# Reading a minibinder's interface with a Mucorales MIR domain protein

The target was a MIR domain-containing protein from the fungal order Mucorales, and the sequence used may represent a single domain of it. Its binding site consisted mostly of loops, with a few strand residues, and mixed many acidic side chains with some aromatic and aliphatic ones.

Target sequence: MSDEERDFEEQQEEEEQEEQQEEYETGNRPENNVVRYGDAICLKHDATGKFLTSKEEGYSHDGTSGQQIVFTNDYEDDESQEWLVLPVAGTDQELGGEVGFDDEFKLKHKETGRYLHSHPDIPSPVTGQQEVTGFGGDDETDENDIWVLQAFPDHEYPEEDYLWHLDIPLVIRHKMTGQTLHSHDEEFGDGNEVTGYVGTDDNDKWIVAFE

The starting design was a helical minibinder of 94 residues: QSSSRDAFEPAPPEERAEVLAELRGVAAELRAQVAKLSRDAGVLAGRLDDVEATLDDWEENDGPGATRQELRRFKASIMRRLRRILAQIERAQQ

Modelled complex:
């Protein structure tokens, strides 16, 4: 057994992990009403009926990071509103695995390849809450791309598996800052402002839906 | 040659070196396999440590006053992580 055979075996393990990830076909919508790592989803804001959207355009307001804008818009049924749900590196998560309550994940914008991202102390464009952006991509990611799926307080979830089902309202919390993905009736972009929010209210509810 | 008398001739130095190189190659491969098992075990132990830390944190902070639904939800999330770890243990044993 040569050192080259050992190096080859280690490369085979890394390739098997990549092949396992590639074997689960990424970018498809959920098939069994449960979101899995690798799926593409649309996120409907429950209170307004608008969908989480991004495009290749930077913020320009005072204090901005200048990163890619994120807003809600009417349903467009295209990649501007599709987000790949991805595993967090270094965790027990794998492509094809079911996503459930309290699980961590990343959301990669399908059209632009940027991750849903947020950073403390950077104001949102309209209300001055926490700015939410598209940031990075294939070779650039950090801990501010990590979100946590959580129950909405006091909501009764009849599905006792506590998985990310379609058509149920859930909270998407930014791991590093604890602020929730939030939207409201303040206009921005072609629709409404999206922020990180310090509290919890009906504007923190997001639903995986395709209409 | 199949004769037993050839077996008693001194082996040439290059033949001994070739045999030693072969045996060292096999030993090195086995050492690599042991190293891989050790790395895999370390990763899995770390993931279990993370679960135990989550249990300790919940017991101190969110567990007091938790409703039955919150408890069931917490149990489901921990069991999901443990099942993922179990699947990884099973793969490592193959």
């Amino acid at each position: 057994m040569s050192d080259e055979e050992r190096d080859f075996e280690e490369q085979q393990e890394e390739e098997e992990q990549e092949e396992q990830q590639e074997e689960y076909e990424t970018g498809n919508r959920p098939e069994n009403n449960v979101v899995r790592y690798g799926d593409a989803i649309c996120l409907k804001h429950d209170a307004t009926g608008k969908f989480l959207t991004s495009k290749e355009e930077g913020y320009s307001h005072d204090g901005t990071s200048g990163q890619q804008i994120v807003f809600t818009n009417d349903y467009e049924d295209d990649e501007s509103q599709e987000w790949l749900v991805l595993p967090v590196a270094g965790t027990d998560q794998e492509l094809g695995g079911e996503v459930g309550f309290d699980d961590e994940f990343k959301l990669k914008h399908k059209e632009t390849g940027r991750y849903l991202h947020s950073h403390p102390d950077i104001p949102s464009p309209v209300t001055g809450q926490q700015e939410v952006t598209g940031f990075g991509g294939d070779d650039e990611t950090d801990e501010n791309d990590i979100w946590v799926l959580q129950a909405f307080p006091d909501h009764e979830y009849p599905e006792e598996d506590y998985l990310w089902h379609l058509d149920i309202p859930l909270v998407i919390r930014h791991k590093m800052t604890g602020q929730t993905l939030h939207s409201h009736d303040e206009e921005f972009g072609d629709g409404n402002e999206v922020t990180g929010y310090v509290g919890t209210d009906d504007n923190d509810k997001w639903i995986v839906a395709f209409e | 040659q199949s004769s037993s008398r050839d077996a008693f001739e001194p082996a040439p130095p290059e033949e001994r070196a070739e045999v030693l190189a072969e045996l060292r190659g096999v030993a090195a491969e086995l050492r690599a396999q042991v190293a891989k098992l050790s790395r895999d075990a370390g990763v899995l132990a770390g993931r279990l440590d993370d679960v135990e830390a989550t249990l300790d944190d919940w017991e101190e902070n969110d567990g007091p006053g938790a409703t039955r639904q919150e408890l069931r939800r917490f149990k489901a999330s921990i069991m999901r992580r443990l099942r993922r770890i179990l699947a990884q243990i099973e793969r490592a044993q193959q």

All structures and outcomes here were computed, so experiments might show different effects on binding. At each step, a script made one mutation in the best design so far, called the parent.

## 1. Arg84His

Arg84His scored about level with the parent. From the binder's third helix, arginine had formed salt bridges with target Asp92 and Asp103 and a hydrogen bond to the Glu98 backbone. Histidine reached only Asp92, hydrogen bonding to it. As the binder shifted, its Arg81 gained a salt bridge to that same aspartate, which may have offset the losses. The parent kept Arg84.

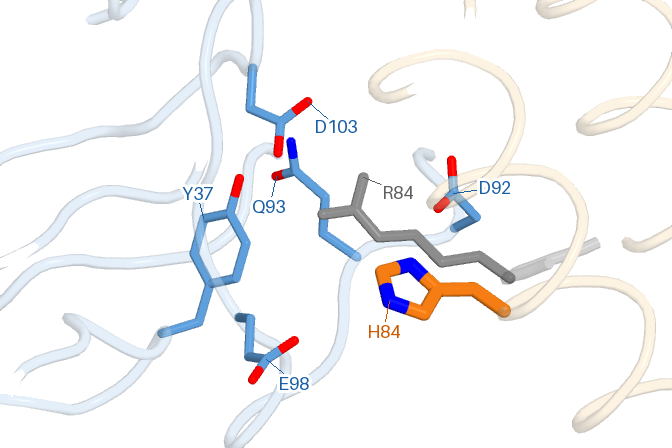
Arg84His, with the old side chain in gray, the new one in orange, and target residues including Asp92, Glu98 and Asp103 in blue. In every panel, a dashed line is a polar contact in that particular model; the text goes by what most predictions agree on, which may be fewer bonds.

## 2. Ser77Pro

Ser77Pro was computed to be highly unfavorable and was dropped. Serine, in the third helix, had rested against target Asp102, while proline touched Phe101 as well. The binder moved, and its Gln69 lost a hydrogen bond to the backbone of target His155. That bond had also gone in step 1 without harm, so the likelier cause was proline itself, which lacks a backbone NH and tends to distort helices.

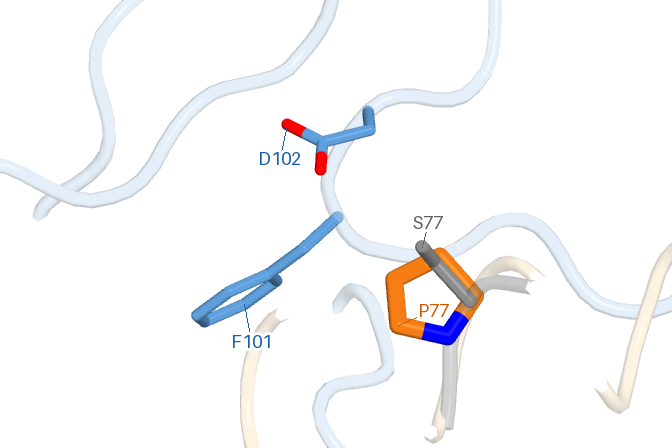
Ser77Pro beside target Phe101 and Asp102, with the old binder overlaid on the new pose.

## 3. Ala28Glu

Ala28Glu left the modelled interaction essentially unchanged. This position lay in the first helix, where neither alanine nor glutamate made lasting contact with the target. The added negative charge apparently had little to act on, and Ala28 stayed.

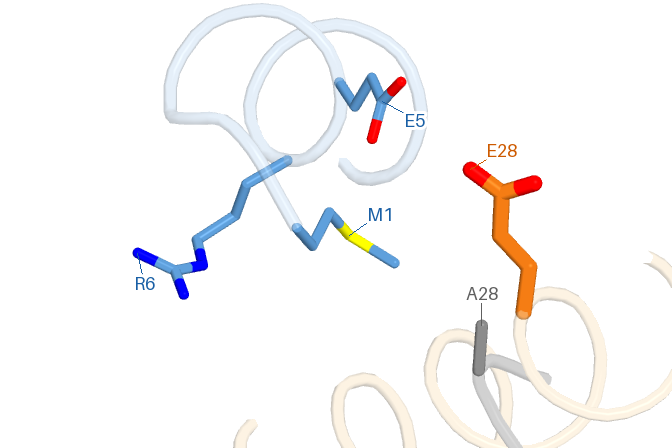
Ala28Glu, shown with target Met1, Glu5 and Arg6.

## 4. Lys36Thr

Lys36Thr was expected neither to help nor to hurt. It replaced a long, positive side chain in the first helix with a short, neutral one, but neither engaged the target consistently. The mutation was not carried forward.

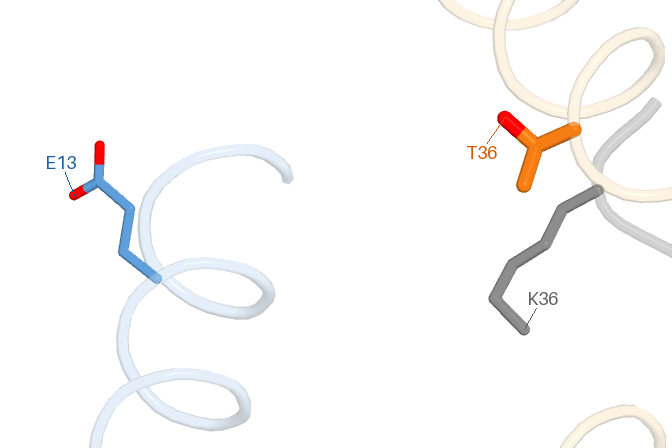
Lys36Thr, shown with target Glu13.

## 5. Arg47Ser

With Arg47Ser, the design was about as likely to bind as the parent, by the model. Arginine had reached from the second helix to hydrogen bond with the backbone of target Thr91 and lie against Asp92. Serine did neither. In the shifted complex, binder Arg81 formed a salt bridge with target Asp92 and binder Arg84 met target Gln93, perhaps compensating. The parent was retained.

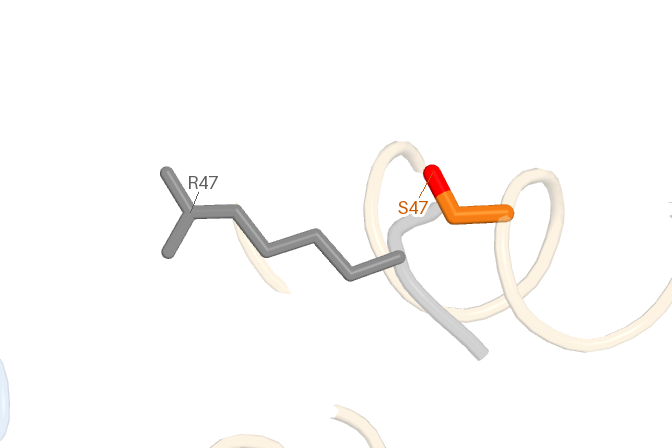
Arg47Ser, with the old binder overlaid on the new pose and no target residue near enough to draw.

## 6. Arg80Ile

Arg80Ile scored far below the parent and was discarded. This third-helix arginine had made a salt bridge with target Asp103, hydrogen bonded to the Phe101 backbone, and nestled against Gly100 and Leu163. With isoleucine, the model could not place the binder reliably, so no new contacts could be read. A short hydrocarbon side chain offers neither arginine's charge nor its hydrogen bond donors, which suggests that the mutation removed an anchor.

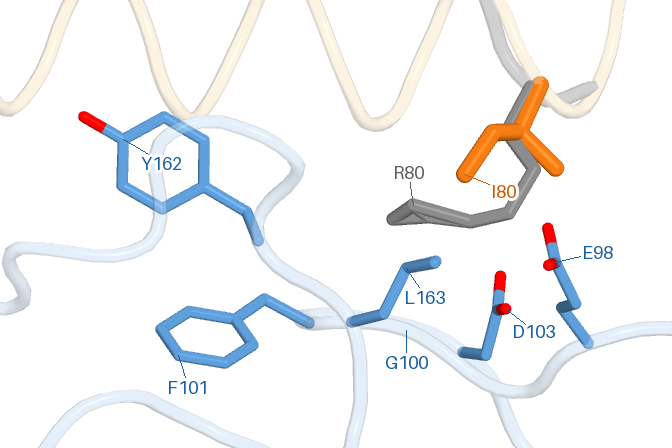
Arg80Ile superimposed on the parent's pose, among target residues including Gly100, Phe101, Asp103 and Leu163.

## 7. Ala76Gly

The modelled interaction got weaker with Ala76Gly. Alanine's methyl group had sat against target Tyr162, and glycine left that contact empty. The binder also shifted, losing the hydrogen bond from its Gln69 to target His155. Both the missing methyl and glycine's tendency to loosen a helix, here the third, could have contributed. Ala76 was kept.

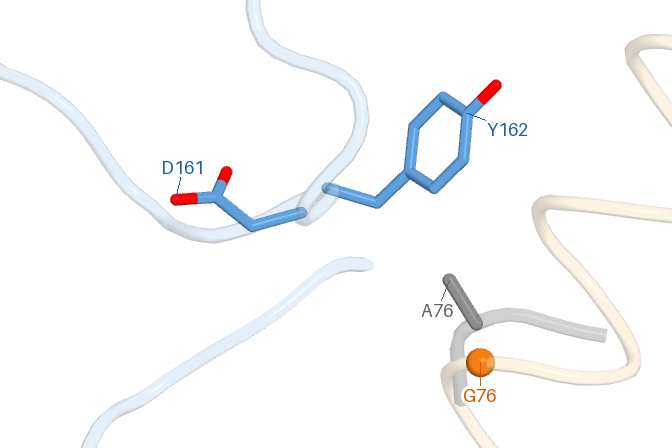
Ala76Gly next to target Asp161 and Tyr162.

## 8. Arg73Ile

Arg73Ile scored above the parent. Arginine, in the third helix, had lain against target Phe101, Ala151 and Tyr162 without forming a salt bridge. In an adjusted pose, isoleucine gave up Ala151 but held on to both aromatic residues. A compact hydrophobic side chain probably suited this nonpolar patch better than a flexible, charged one. This variant became the parent.

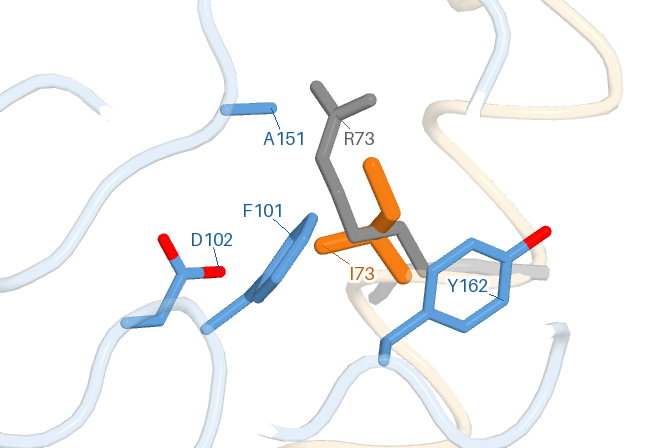
Arg73Ile among target Phe101, Asp102, Ala151 and Tyr162.

## 9. Ser77Ala

Ser77Ala was computed to be roughly neutral and was not adopted. Where serine had leaned on target Asp102, alanine only grazed it and Phe101. Binder Arg81 and Ile85 gained contacts with target Asp92, while binder Arg84 lost its hydrogen bond to target Glu98. The serine hydroxyl thus seemed dispensable, supporting the idea that proline's penalty came from its effect on the helix.

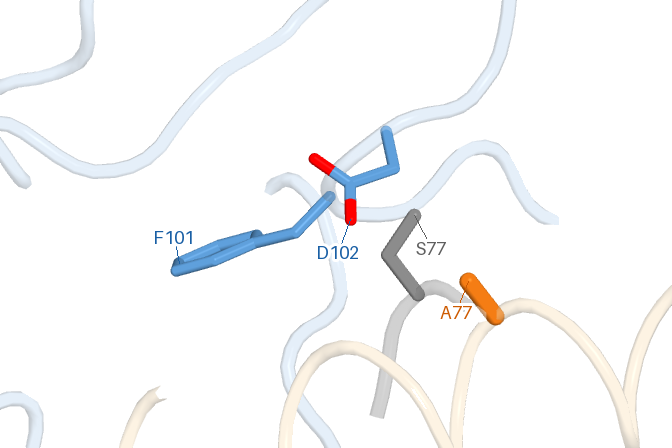
Ser77Ala beside target Phe101 and Asp102.

## 10. Ile73Tyr

Ile73Tyr made the design much less likely to bind, by the model. Tyrosine kept isoleucine's contacts with target Phe101 and Tyr162 and added Asp102 and Ala151, while binder Ser77 gained a hydrogen bond to the target's Phe101 backbone. These extra contacts did not explain the result. The bulky ring and its polar hydroxyl may have been costly to accommodate. Ile73 remained.

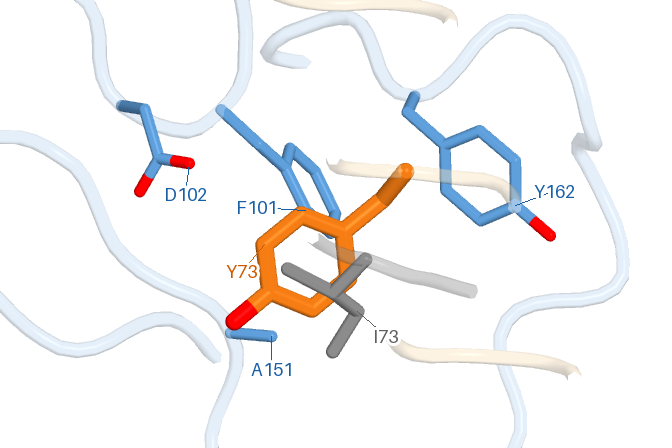
Ile73Tyr among target Phe101, Asp102, Ala151 and Tyr162.

## 11. Ala35Arg

Ala35Arg made no appreciable difference to predicted binding. Neither side chain found a steady partner on the target from this first-helix position. Even against so acidic a protein, extra positive charge away from the interface seemed to offer little, and the parent stood.

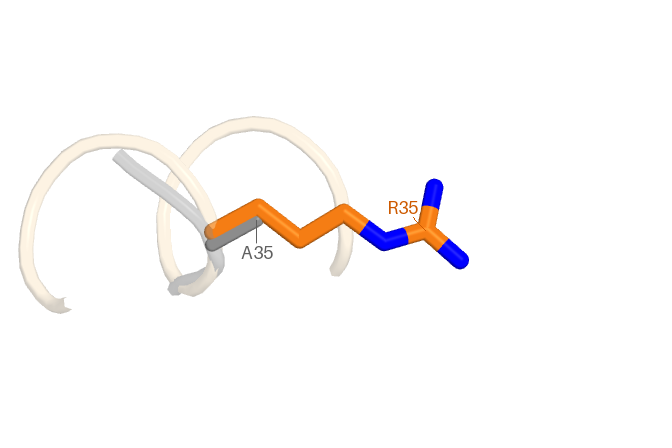
Ala35Arg, with the old binder overlaid on the new pose and no target residue within drawing range.

## 12. Gln69Ile

Gln69Ile was expected to hurt binding and was set aside. Near the start of the third helix, glutamine had hydrogen bonded to the backbones of target His155 and Tyr157 and touched Tyr162. Isoleucine, whose side chain cannot form hydrogen bonds, made no lasting contact. As the binder moved, its Arg47 left target Thr91 and Asp92, and its Arg72 lost a hydrogen bond to target Tyr162. Glutamine's amide may therefore have helped to position the wider interface.

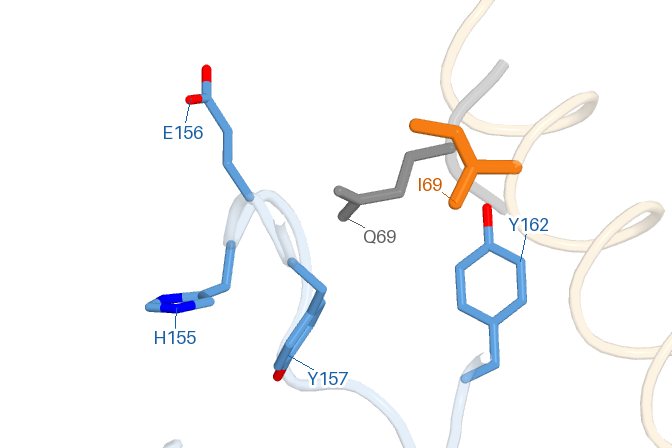
Gln69Ile near target His155, Glu156, Tyr157 and Tyr162.

## 13. Arg91Glu

Arg91Glu scored about the same as the parent. At the far end of the third helix, it replaced a salt bridge to target Glu94 with two neighboring negative charges. The contacts alone would have suggested a penalty, but water may have screened the charges at this edge of the site. The parent kept Arg91.

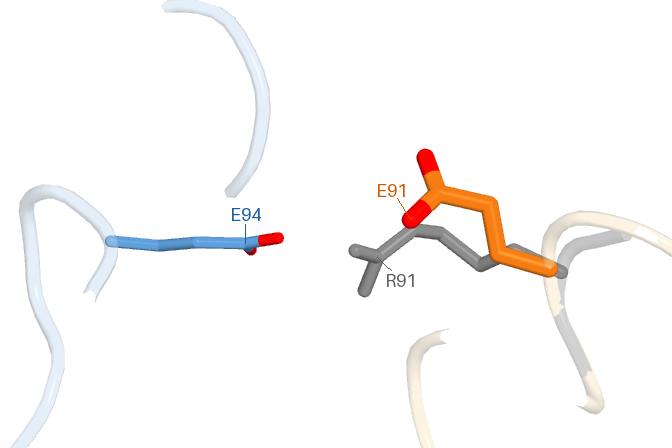
Arg91Glu beside target Glu94.

## 14. Arg47Val

With Arg47Val, the modelled interaction got much stronger, and this variant became the parent. Arginine had hydrogen bonded to the backbone of target Thr91 and pressed against Thr91 and Asp92, whereas valine only brushed those residues and Gly90. Farther away, the shifted binder brought its N-terminal loop onto the target, with binder Ala7 meeting target Glu156 and binder Phe8 meeting target Asp154 and His155.

Serine at this position had been neutral, although in an earlier parent, so removing arginine was probably not the whole explanation. A small, branched hydrophobic residue may have favored a pose that let the loop engage.

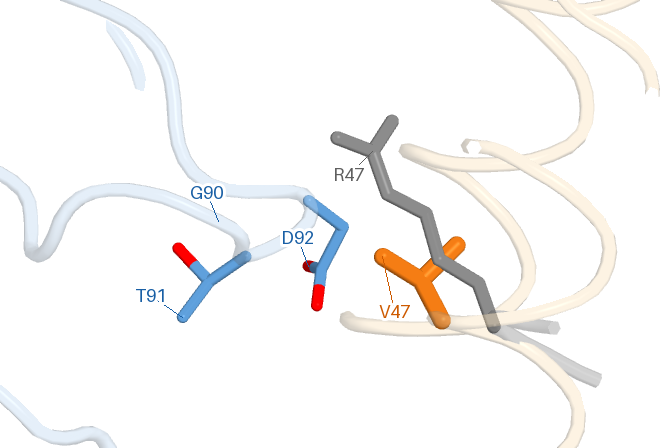
Arg47Val alongside target Gly90, Thr91 and Asp92.

## 15. Arg72His

Arg72His was computed to have little net effect and was not kept. From the third helix, arginine had both lain against target Tyr162 and hydrogen bonded to it. Histidine preserved only the packing, while binder Gln88 gained a hydrogen bond to target Glu94. Either the lost bond mattered little or the new one made up for it.

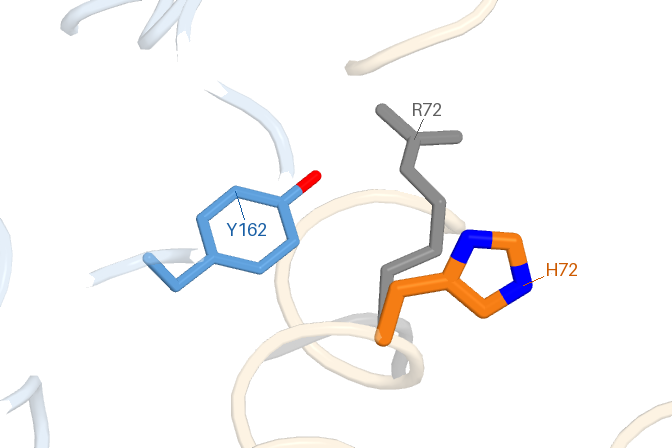
Arg72His next to target Tyr162.

## The final design and what the target wants

The best design in the series carried Arg47Val/Arg73Ile and scored far above the start, with a confidently predicted interface.

Final sequence: QSSSRDAFEPAPPEERAEVLAELRGVAAELRAQVAKLSRDAGVLAGVLDDVEATLDDWEENDGPGATRQELRIFKASIMRRLRRILAQIERAQQ

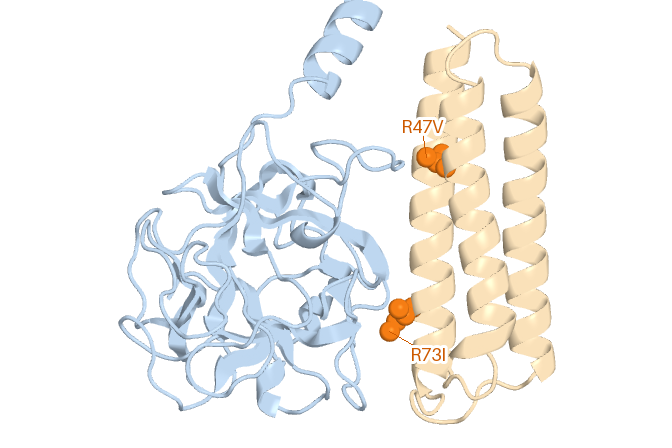
The final complex, with the target in pale blue, the binder in pale orange, and the side chains of Arg47Val/Arg73Ile as orange spheres.

The predictions favored a binder whose third helix matched both the acidic and the aromatic parts of the site. On the acidic side, binder Arg80 appeared central, pairing with target Asp103 while bonding to the Phe101 backbone. Binder Arg81, Arg84 and Gln88 gathered around target Asp92, though histidine was tolerated at position 84. The outlying salt bridge from binder Arg91 seemed optional.

Against target Phe101 and Tyr162, the model preferred a medium-sized hydrophobic residue at binder position 73, with isoleucine ahead of arginine and tyrosine. It also favored alanine's methyl at position 76 and a glutamine at 69 to hydrogen bond with the target's backbone, while position 72 accepted arginine or histidine. In the second helix, valine was favored at position 47, accompanied by new contacts from binder Ala7 and Phe8.

The predictions argued against proline at binder position 77, glycine at 76, tyrosine at 73, and isoleucine in place of the polar side chains at 69 and 80. The mutations tried in the first helix, which made no steady contact with the target, left predicted binding about where it was.